# Reading a nanobody interface, swap by swap

The target is a bacterial DUF6922 domain-containing protein, possibly just one domain of it, and the binder is a nanobody. Every structure and outcome here is a computed prediction, with nothing measured in a lab.

Target sequence: MEFNKNLFWDVQVETLDLEKHARFIIERVVSRGNRQDWQLLKRVYGKERIRDEAVRIRSLDKKTVSFLSVYLGLEKAEFRCCS

Starting design: EVQLVESGGGLVQPGGSLRLSCAASGRTSSIADMAWFRQAPGQEREFVAGIILDEDLSLYADSVRGRFTNSRDNSKNTLYLQMNSLRAEDTAVYYCAAAVEDYGTSIHLESIYDYWGQGTLVTVSS

Co-folded model of the target and the binder:
Amino acid sequence: MEFNKNLFWDVQVETLDLEKHARFIIERVVSRGNRQDWQLLKRVYGKERIRDEAVRIRSLDKKTVSFLSVYLGLEKAEFRCCS
Amino acid sequence: EVQLVESGGGLVQPGGSLRLSCAASGRTSSIADMAWFRQAPGQEREFVAGIILDEDLSLYADSVRGRFTNSRDNSKNTLYLQMNSLRAEDTAVYYCAAAVEDYGTSIHLESIYDYWGQGTLVTVSS
């Protein structure tokens, strides 16, 4: 499975591991990815894994938090970024 | 507290290589992120490379990606920066920094770092 490579301009892409780096990949896709990247993210990780990682991301913009809140069925206060 | 000591700076010709070391001591188990920054004379300090320790994932500034590589020793108390294909514009004082909170993809931000080393000078000149 291949995410859009220009999401990962600051890493050596061959070092990315879908399981080990899930939080980093999820953060990058929800913050900067297009619709195709988002659909792939859901297929790769599933809703439950996305929820578990997304609530732990320290920095997300307001638009992204609002989107995830609706998708995941969570209150904004449940996100680490929104303390 | 945490203390950071950089070493390995020096004078090198363009195209050459250097390896910087950042030795961490003190409460090193509290460190979540580490990074290298650099400052050339008259310039703002800029991000060079960083590592998210619990993911063991390195991020690089665009200007150094492919030429510089982070690595760590087995004890994880020492961060290395292997600098290859050095250019004149790489001349700067290089600083090691450590943060106790994990900031993920935001590790390029200078403001998140709680501890800083003294710096080590790298000069790239023919």
């Amino acid at each position: 499975m291949e995410f859009n490579k220009n999401l990962f301009w600051d890493v050596q892409v061959e070092t990315l591991d879908l399981e080990k780096h899930a939080r980093f990949i999820i953060e990058r896709v929800v913050s900067r990815g297009n619709r195709q990247d988002w659909q792939l993210l859901k297929r790769v990780y599933g809703k439950e894994r996305i929820r578990d990682e997304a609530v732990r991301i320290r920095s997300l913009d307001k638009k992204t938090v609002s989107f995830l809140s609706v998708y995941l069925g969570l209150e904004k206060a449940e996100f680490r970024c929104c303390s | 507290e945490v203390q950071l000591v950089e070493s390995g700076g020096g004078l090198v010709q363009p195209g050459g290589s250097l390896r910087l070391s950042c030795a961490a001591s003190g409460r090193t188990s509290s460190i979540a992120d580490m990074a290298w920054f650099r400052q050339a004379p008259g310039q703002e300090r800029e991000f060079v490379a960083g590592i998210i320790l619990d993911e063991d994932l390195s991020l690089y500034a665009d200007s150094v990606r492919g030429r510089f590589t982070n690595s760590r020793d087995n004890s994880k108390n020492t961060l290395y920066l292997q600098m290859n294909s050095l250019r004149a514009e790489d001349t700067a004082v290089y600083y090691c920094a450590a943060a106790v909170e994990d900031y993920g993809t935001s590790i390029h931000l200078e403001s998140i770092y709680d501890y800083w080393g003294q710096g080590t000078l790298v000069t790239v000149s023919s």

Numbering runs sequentially along each chain, without an antibody scheme. Target residues are always labelled as such; all others are the binder's.

In CDR2, Ile52, Leu57 and Leu59 gather around target Phe24, Glu55 sits against target His21, and Asp56 pairs with target Lys20. Framework residues Tyr60 and Arg65 hydrogen-bond to the backbone of target Asp10 and Trp9, respectively. In CDR3, Glu101 and Tyr103 meet target Arg58, while Thr105 rests on target Phe24, Glu27 and Arg28. This is our first working design, and each trial is compared with the working design of the moment.

## 1. I52L+E55A+S58N

Variant I52L+E55A+S58N has a predicted affinity similar to the working design's, and is not kept. Leu52 only grazes target Phe24, and residue 58 stays peripheral. Ala55 loses the packing on target His21 but keeps the hydrogen bond to it and adds one to target Lys20. Both use its backbone, which is available even with a tiny side chain.

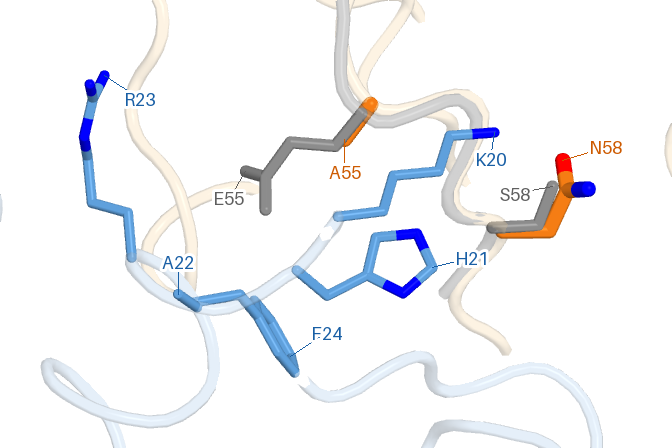
E55A and S58N near target Lys20, His21 and Phe24, with old side chains gray, new ones orange and target residues blue. Each close-up shows one of several predicted models, with close polar atoms joined by dashes; the text goes by what most predictions agree on, which may be fewer bonds.

## 2. L57Q+S106G

Swap in L57Q+S106G and the binder is predicted to be far weaker, so both are dropped. No reliable pose emerges. Leu57 had nestled among target Val11, Leu16, His21 and Phe24, a largely greasy patch that probably suits a polar amide poorly. Glycine could also loosen CDR3, where Ser106 brushed target Ser59.

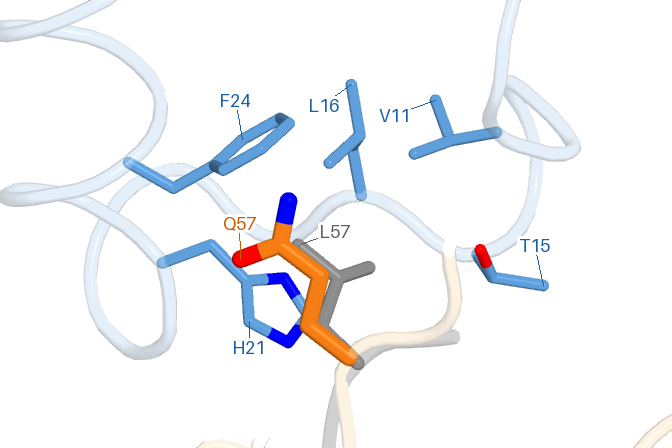
L57Q laid onto the earlier pose, beside target Val11, Leu16, His21 and Phe24.

## 3. L57M+L59T+T105I

For L57M+L59T+T105I, the predicted binding outlook is strongly negative, and we move on without them. The complex cannot be placed with confidence. All three original residues packed on target Phe24, and isoleucine lacks the hydroxyl Thr105 could offer target Glu27. Any of the swaps could be responsible.

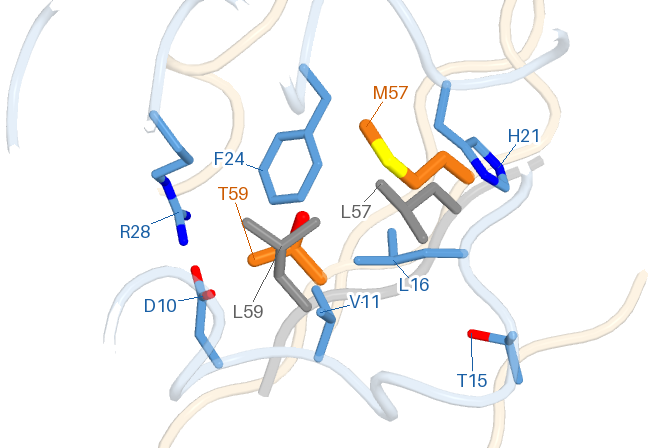
L57M and L59T beside target Asp10, Val11, Leu16 and Phe24.

## 4. D56S+L59F

D56S+L59F is computed to be highly unfavorable for binding and is discarded. Serine cannot form Asp56's salt bridge to target Lys20, and phenylalanine adds bulk where Leu59 met target Asp10, Val11 and Phe24. Without a trustworthy pose, these remain possible explanations only.

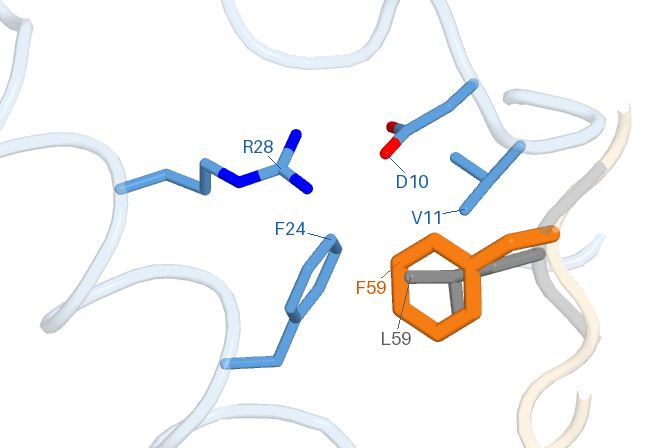
L59F beside target Asp10, Val11, Phe24 and Arg28.

## 5. L57F+D102T+Y103W

L57F+D102T+Y103W leaves the modelled hold on the target much looser, so the working design stands. Again there is no dependable pose. Larger rings may fit badly in Leu57's patch or where Tyr103 lay on target Arg58. Asp102, which only skimmed that arginine, also loses its charge.

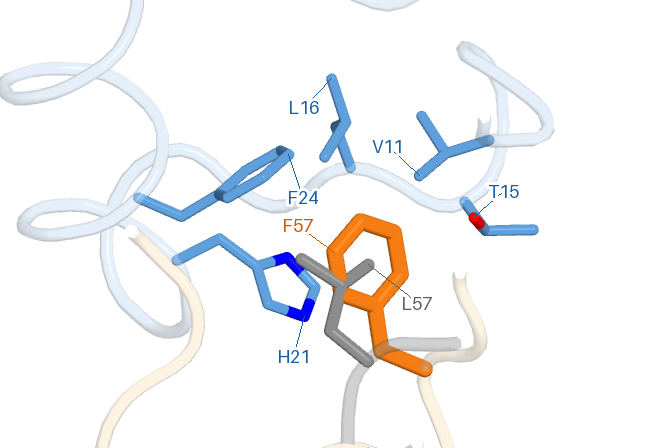
L57F among target Val11, Leu16, His21 and Phe24.

## 6. T105S+H108R

My read on T105S+H108R is a predicted gain in affinity, and both enter the working design. Ser105 gives up threonine's packing but hydrogen-bonds to target Arg28 as well as Glu27. His108 had no lasting contact, whereas the long, positive Arg108 forms a salt bridge with target Asp10, despite lying near the like-charged target Arg28. Either swap, or both, could supply the gain.

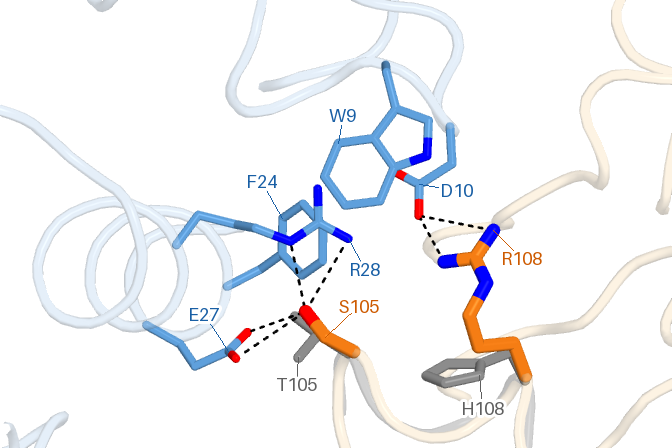
T105S and H108R near target Asp10, Phe24, Glu27 and Arg28.

## 7. E55Q+S105T

Variant E55Q+S105T shows about the same predicted affinity, and the pair is not adopted. Gln55 keeps glutamate's hydrogen bonds to target His21 and the target Phe24 backbone. Thr105 regains its packing but loses the hydrogen bond to target Arg28. Elsewhere, Asp102 picks up a salt bridge with target Arg23.

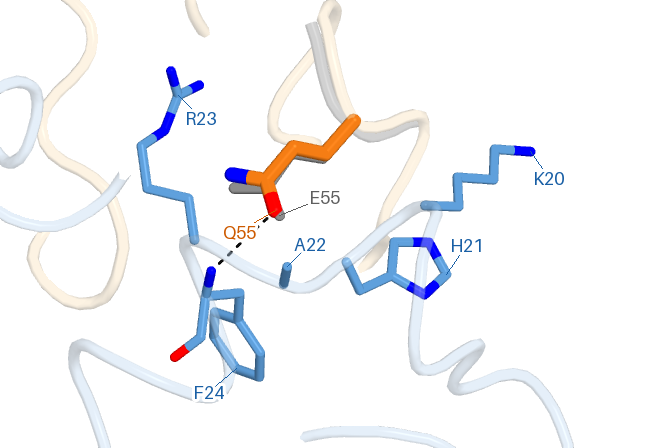
E55Q beside target Lys20, His21, Arg23 and Phe24.

## 8. E55Q

Make the E55Q swap alone and the binder is expected to be stronger, so Gln55 is carried forward. Its contacts match glutamate's, but a neutral amide may sit more comfortably against the target backbone. Asp102 again reaches target Arg23, and Ser105 adds a hydrogen bond from its backbone to target Glu27. Since trial 7 differs only by Thr105, serine appears preferable there.

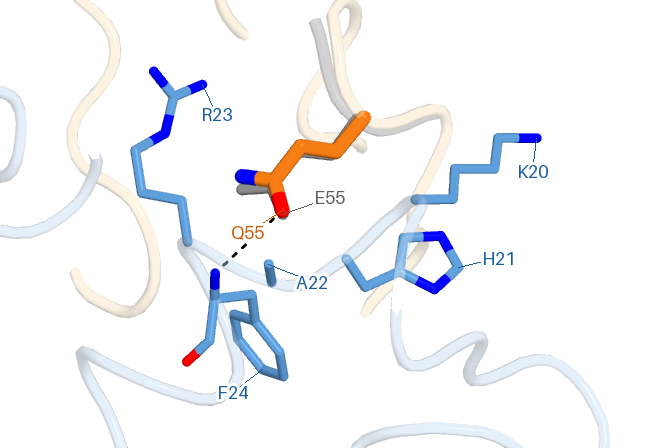
E55Q on its own, near target Lys20, His21, Arg23 and Phe24.

## 9. Q55N+D102E+I112V

The computed binding outlook for Q55N+D102E+I112V is positive, and all three join the working design. The shorter Asn55 packs on target Lys20 and His21 but loses the bond to target Phe24. Glu102 keeps the bridge to target Arg23, and residue 112 stays off the interface. Salt bridges from Asp54, Asp56 and Glu101 to target Arg23, Lys20 and Arg80, respectively, disappear, so the contacts do not readily explain the gain.

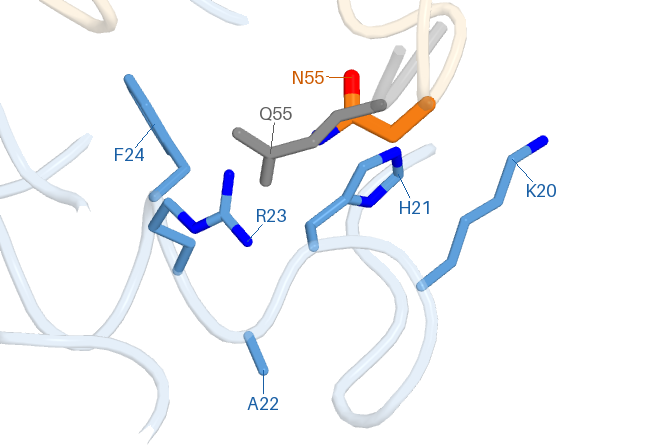
Q55N beside target Lys20, His21 and Phe24.

## 10. I52F+S105Y

I52F+S105Y is predicted to be very unfavorable for binding and is set aside. Phe52 packs more fully on target Phe24, but Tyr105 trades serine's hydrogen bonds for packing on target Arg28. Glu101 and Glu102 lose their salt bridges, suggesting that the added bulk displaces CDR3.

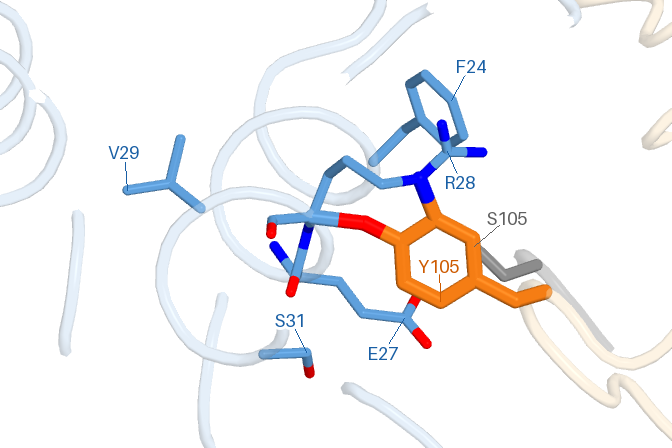
S105Y near target Phe24, Glu27 and Arg28.

## 11. N55D+E101Y+S105V

With N55D+E101Y+S105V, the predicted grip is far looser, and none is retained. No convincing pose is found. The swaps restore a negative charge beside target His21, remove the charge that paired with target Arg58, and take away the hydroxyl facing target Glu27 and Arg28. Their effects cannot be separated.

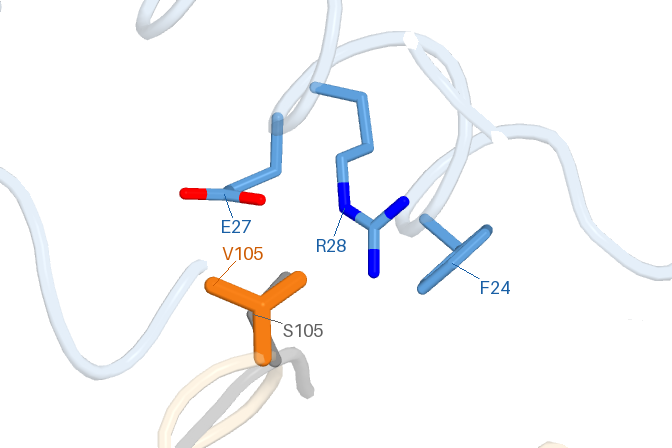
S105V beside target Phe24, Glu27 and Arg28.

## 12. S105F

I read S105F as a large loss in predicted affinity, so Ser105 stays. This swap alone is enough to leave the pose uncertain. A phenyl ring cannot replace serine's side-chain hydrogen bonds, and it is probably too big for the spot beside target Glu27 and Arg28.

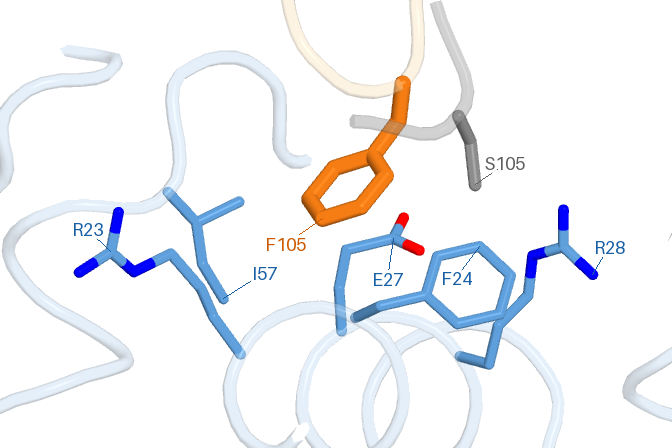
S105F near target Arg23, Phe24, Glu27 and Arg28.

## 13. L59A+E101D+S105D

Variant L59A+E101D+S105D has much lower predicted affinity and is passed over. The binder shifts on the target. Ala59 loses target Val11 and Phe24, Asp101 loses target Arg58, and Asp105 lies against target Glu27 without hydrogen bonds, where like charges may repel. New salt bridges, from Asp33 to target Arg58 and Glu102 to target Arg56, apparently do not compensate.

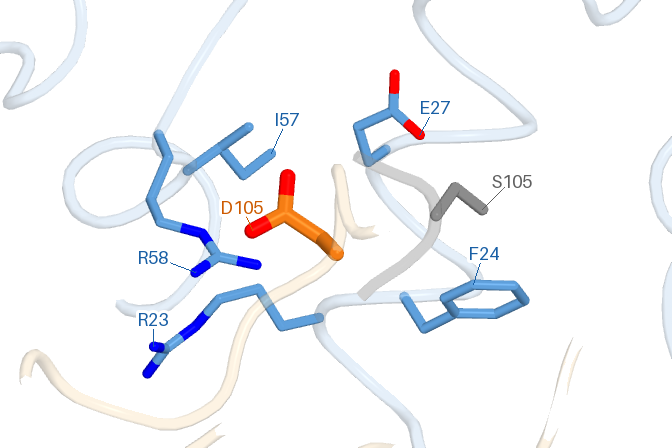
S105D near target Arg23, Glu27 and Ile57, with the old binder laid onto the new pose.

## 14. L59F

Put in L59F and the model gives a weaker binder, so Leu59 remains. Phe59 touches the same target residues, Asp10, Val11 and Phe24, but Tyr103 loses a hydrogen bond between its backbone and target Ser59. The ring may nudge the binder out of position. The milder drop than in trial 4 hints that D56S mattered there, although the background differs.

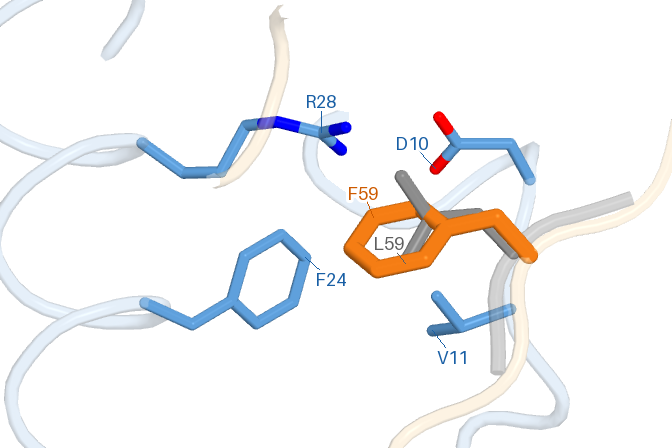
L59F on its own, against target Asp10, Val11 and Phe24.

## 15. S58A+E101D+R108S

S58A+E101D+R108S has a sharply negative predicted outlook and goes no further. Ala58 remains marginal, and Asp101 bridges to target Arg58 and Arg80. Ser108, however, loses the salt bridge to target Asp10, and Tyr103 again loses target Ser59. Removing the arginine is the likeliest cause, though it is not tested alone.

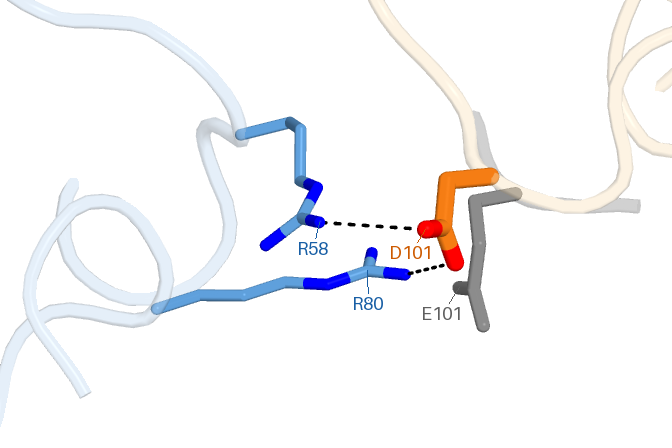
E101D beside target Arg58 and Arg80.

## 16. E102D+S105T

E102D+S105T is modelled as unfavorable for binding, leaving the working design unchanged. Thr105 keeps serine's hydrogen bonds and packs on target Arg28, but Asp102 loses target Arg23, and the Tyr103 bond to target Ser59 goes too. Aspartate reached that arginine in trials 7 and 8, so its shorter length cannot be the whole explanation.

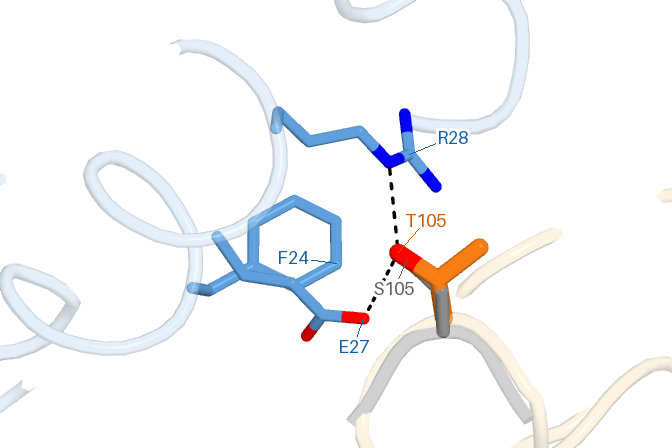
S105T beside target Phe24, Glu27 and Arg28.

## 17. E102R

E102R loosens the predicted hold greatly and is not taken up. The salt bridge to target Arg23 vanishes, Arg102 finds no stable partner, and Glu101 and Tyr103 both let go of target Arg58. A positive charge facing these arginines probably pushes this stretch of CDR3 away.

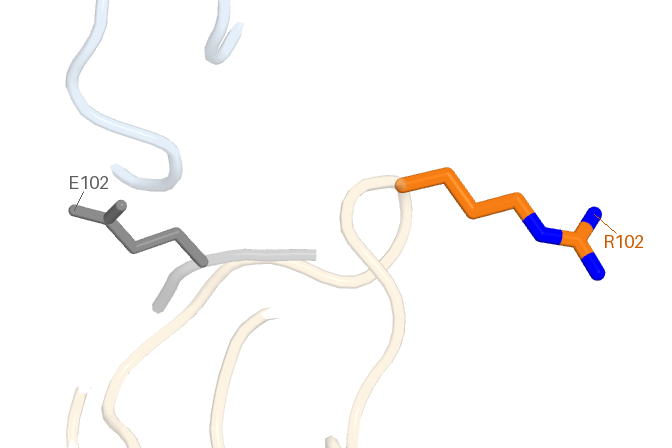
E102R, with the old binder laid onto the new pose and no target residue close enough to draw.

## What this target wants

The best design overall comes from trial 9 and carries E55N+D102E+T105S+H108R+I112V relative to the start. It is predicted to bind far better than the starting design, with moderate confidence in the modelled interface.

Final design: EVQLVESGGGLVQPGGSLRLSCAASGRTSSIADMAWFRQAPGQEREFVAGIILDNDLSLYADSVRGRFTNSRDNSKNTLYLQMNSLRAEDTAVYYCAAAVEEYGSSIRLESVYDYWGQGTLVTVSS

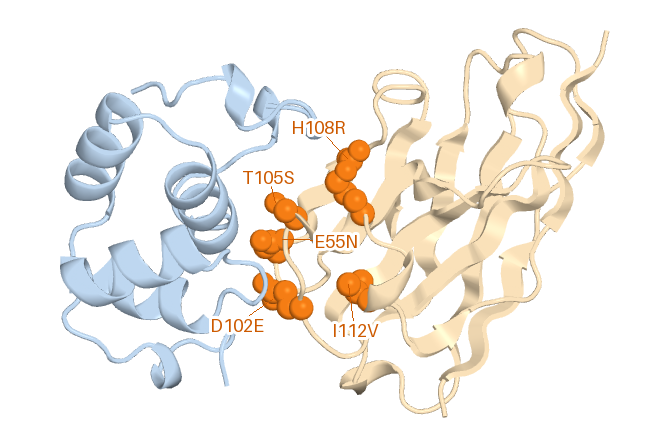
The final complex, with the target pale blue, the binder pale orange and side chains that differ from the start as orange spheres.

In CDR2, the predictions favor leucines at 57 and 59 over the patch around target Val11 and Phe24, although Leu57 is only ever changed alongside other residues. They also favor a neutral amide at 55 beside target His21. Tyr60 and Arg65, never varied, hold the backbone at target Trp9 and Asp10.

In CDR3, they favor complementary charges: Glu101 for target Arg58, Glu102 for target Arg23, and Arg108 for target Asp10. Tyr103 lies on target Arg58 and, with Ser106, hydrogen-bonds to target Ser59. Position 105 does best with a small hydroxyl, preferably serine, to engage target Glu27 and Arg28.

The clearest things to avoid, each predicted to weaken binding on its own, are phenylalanine at 105, arginine at 102 and, less severely, phenylalanine at 59.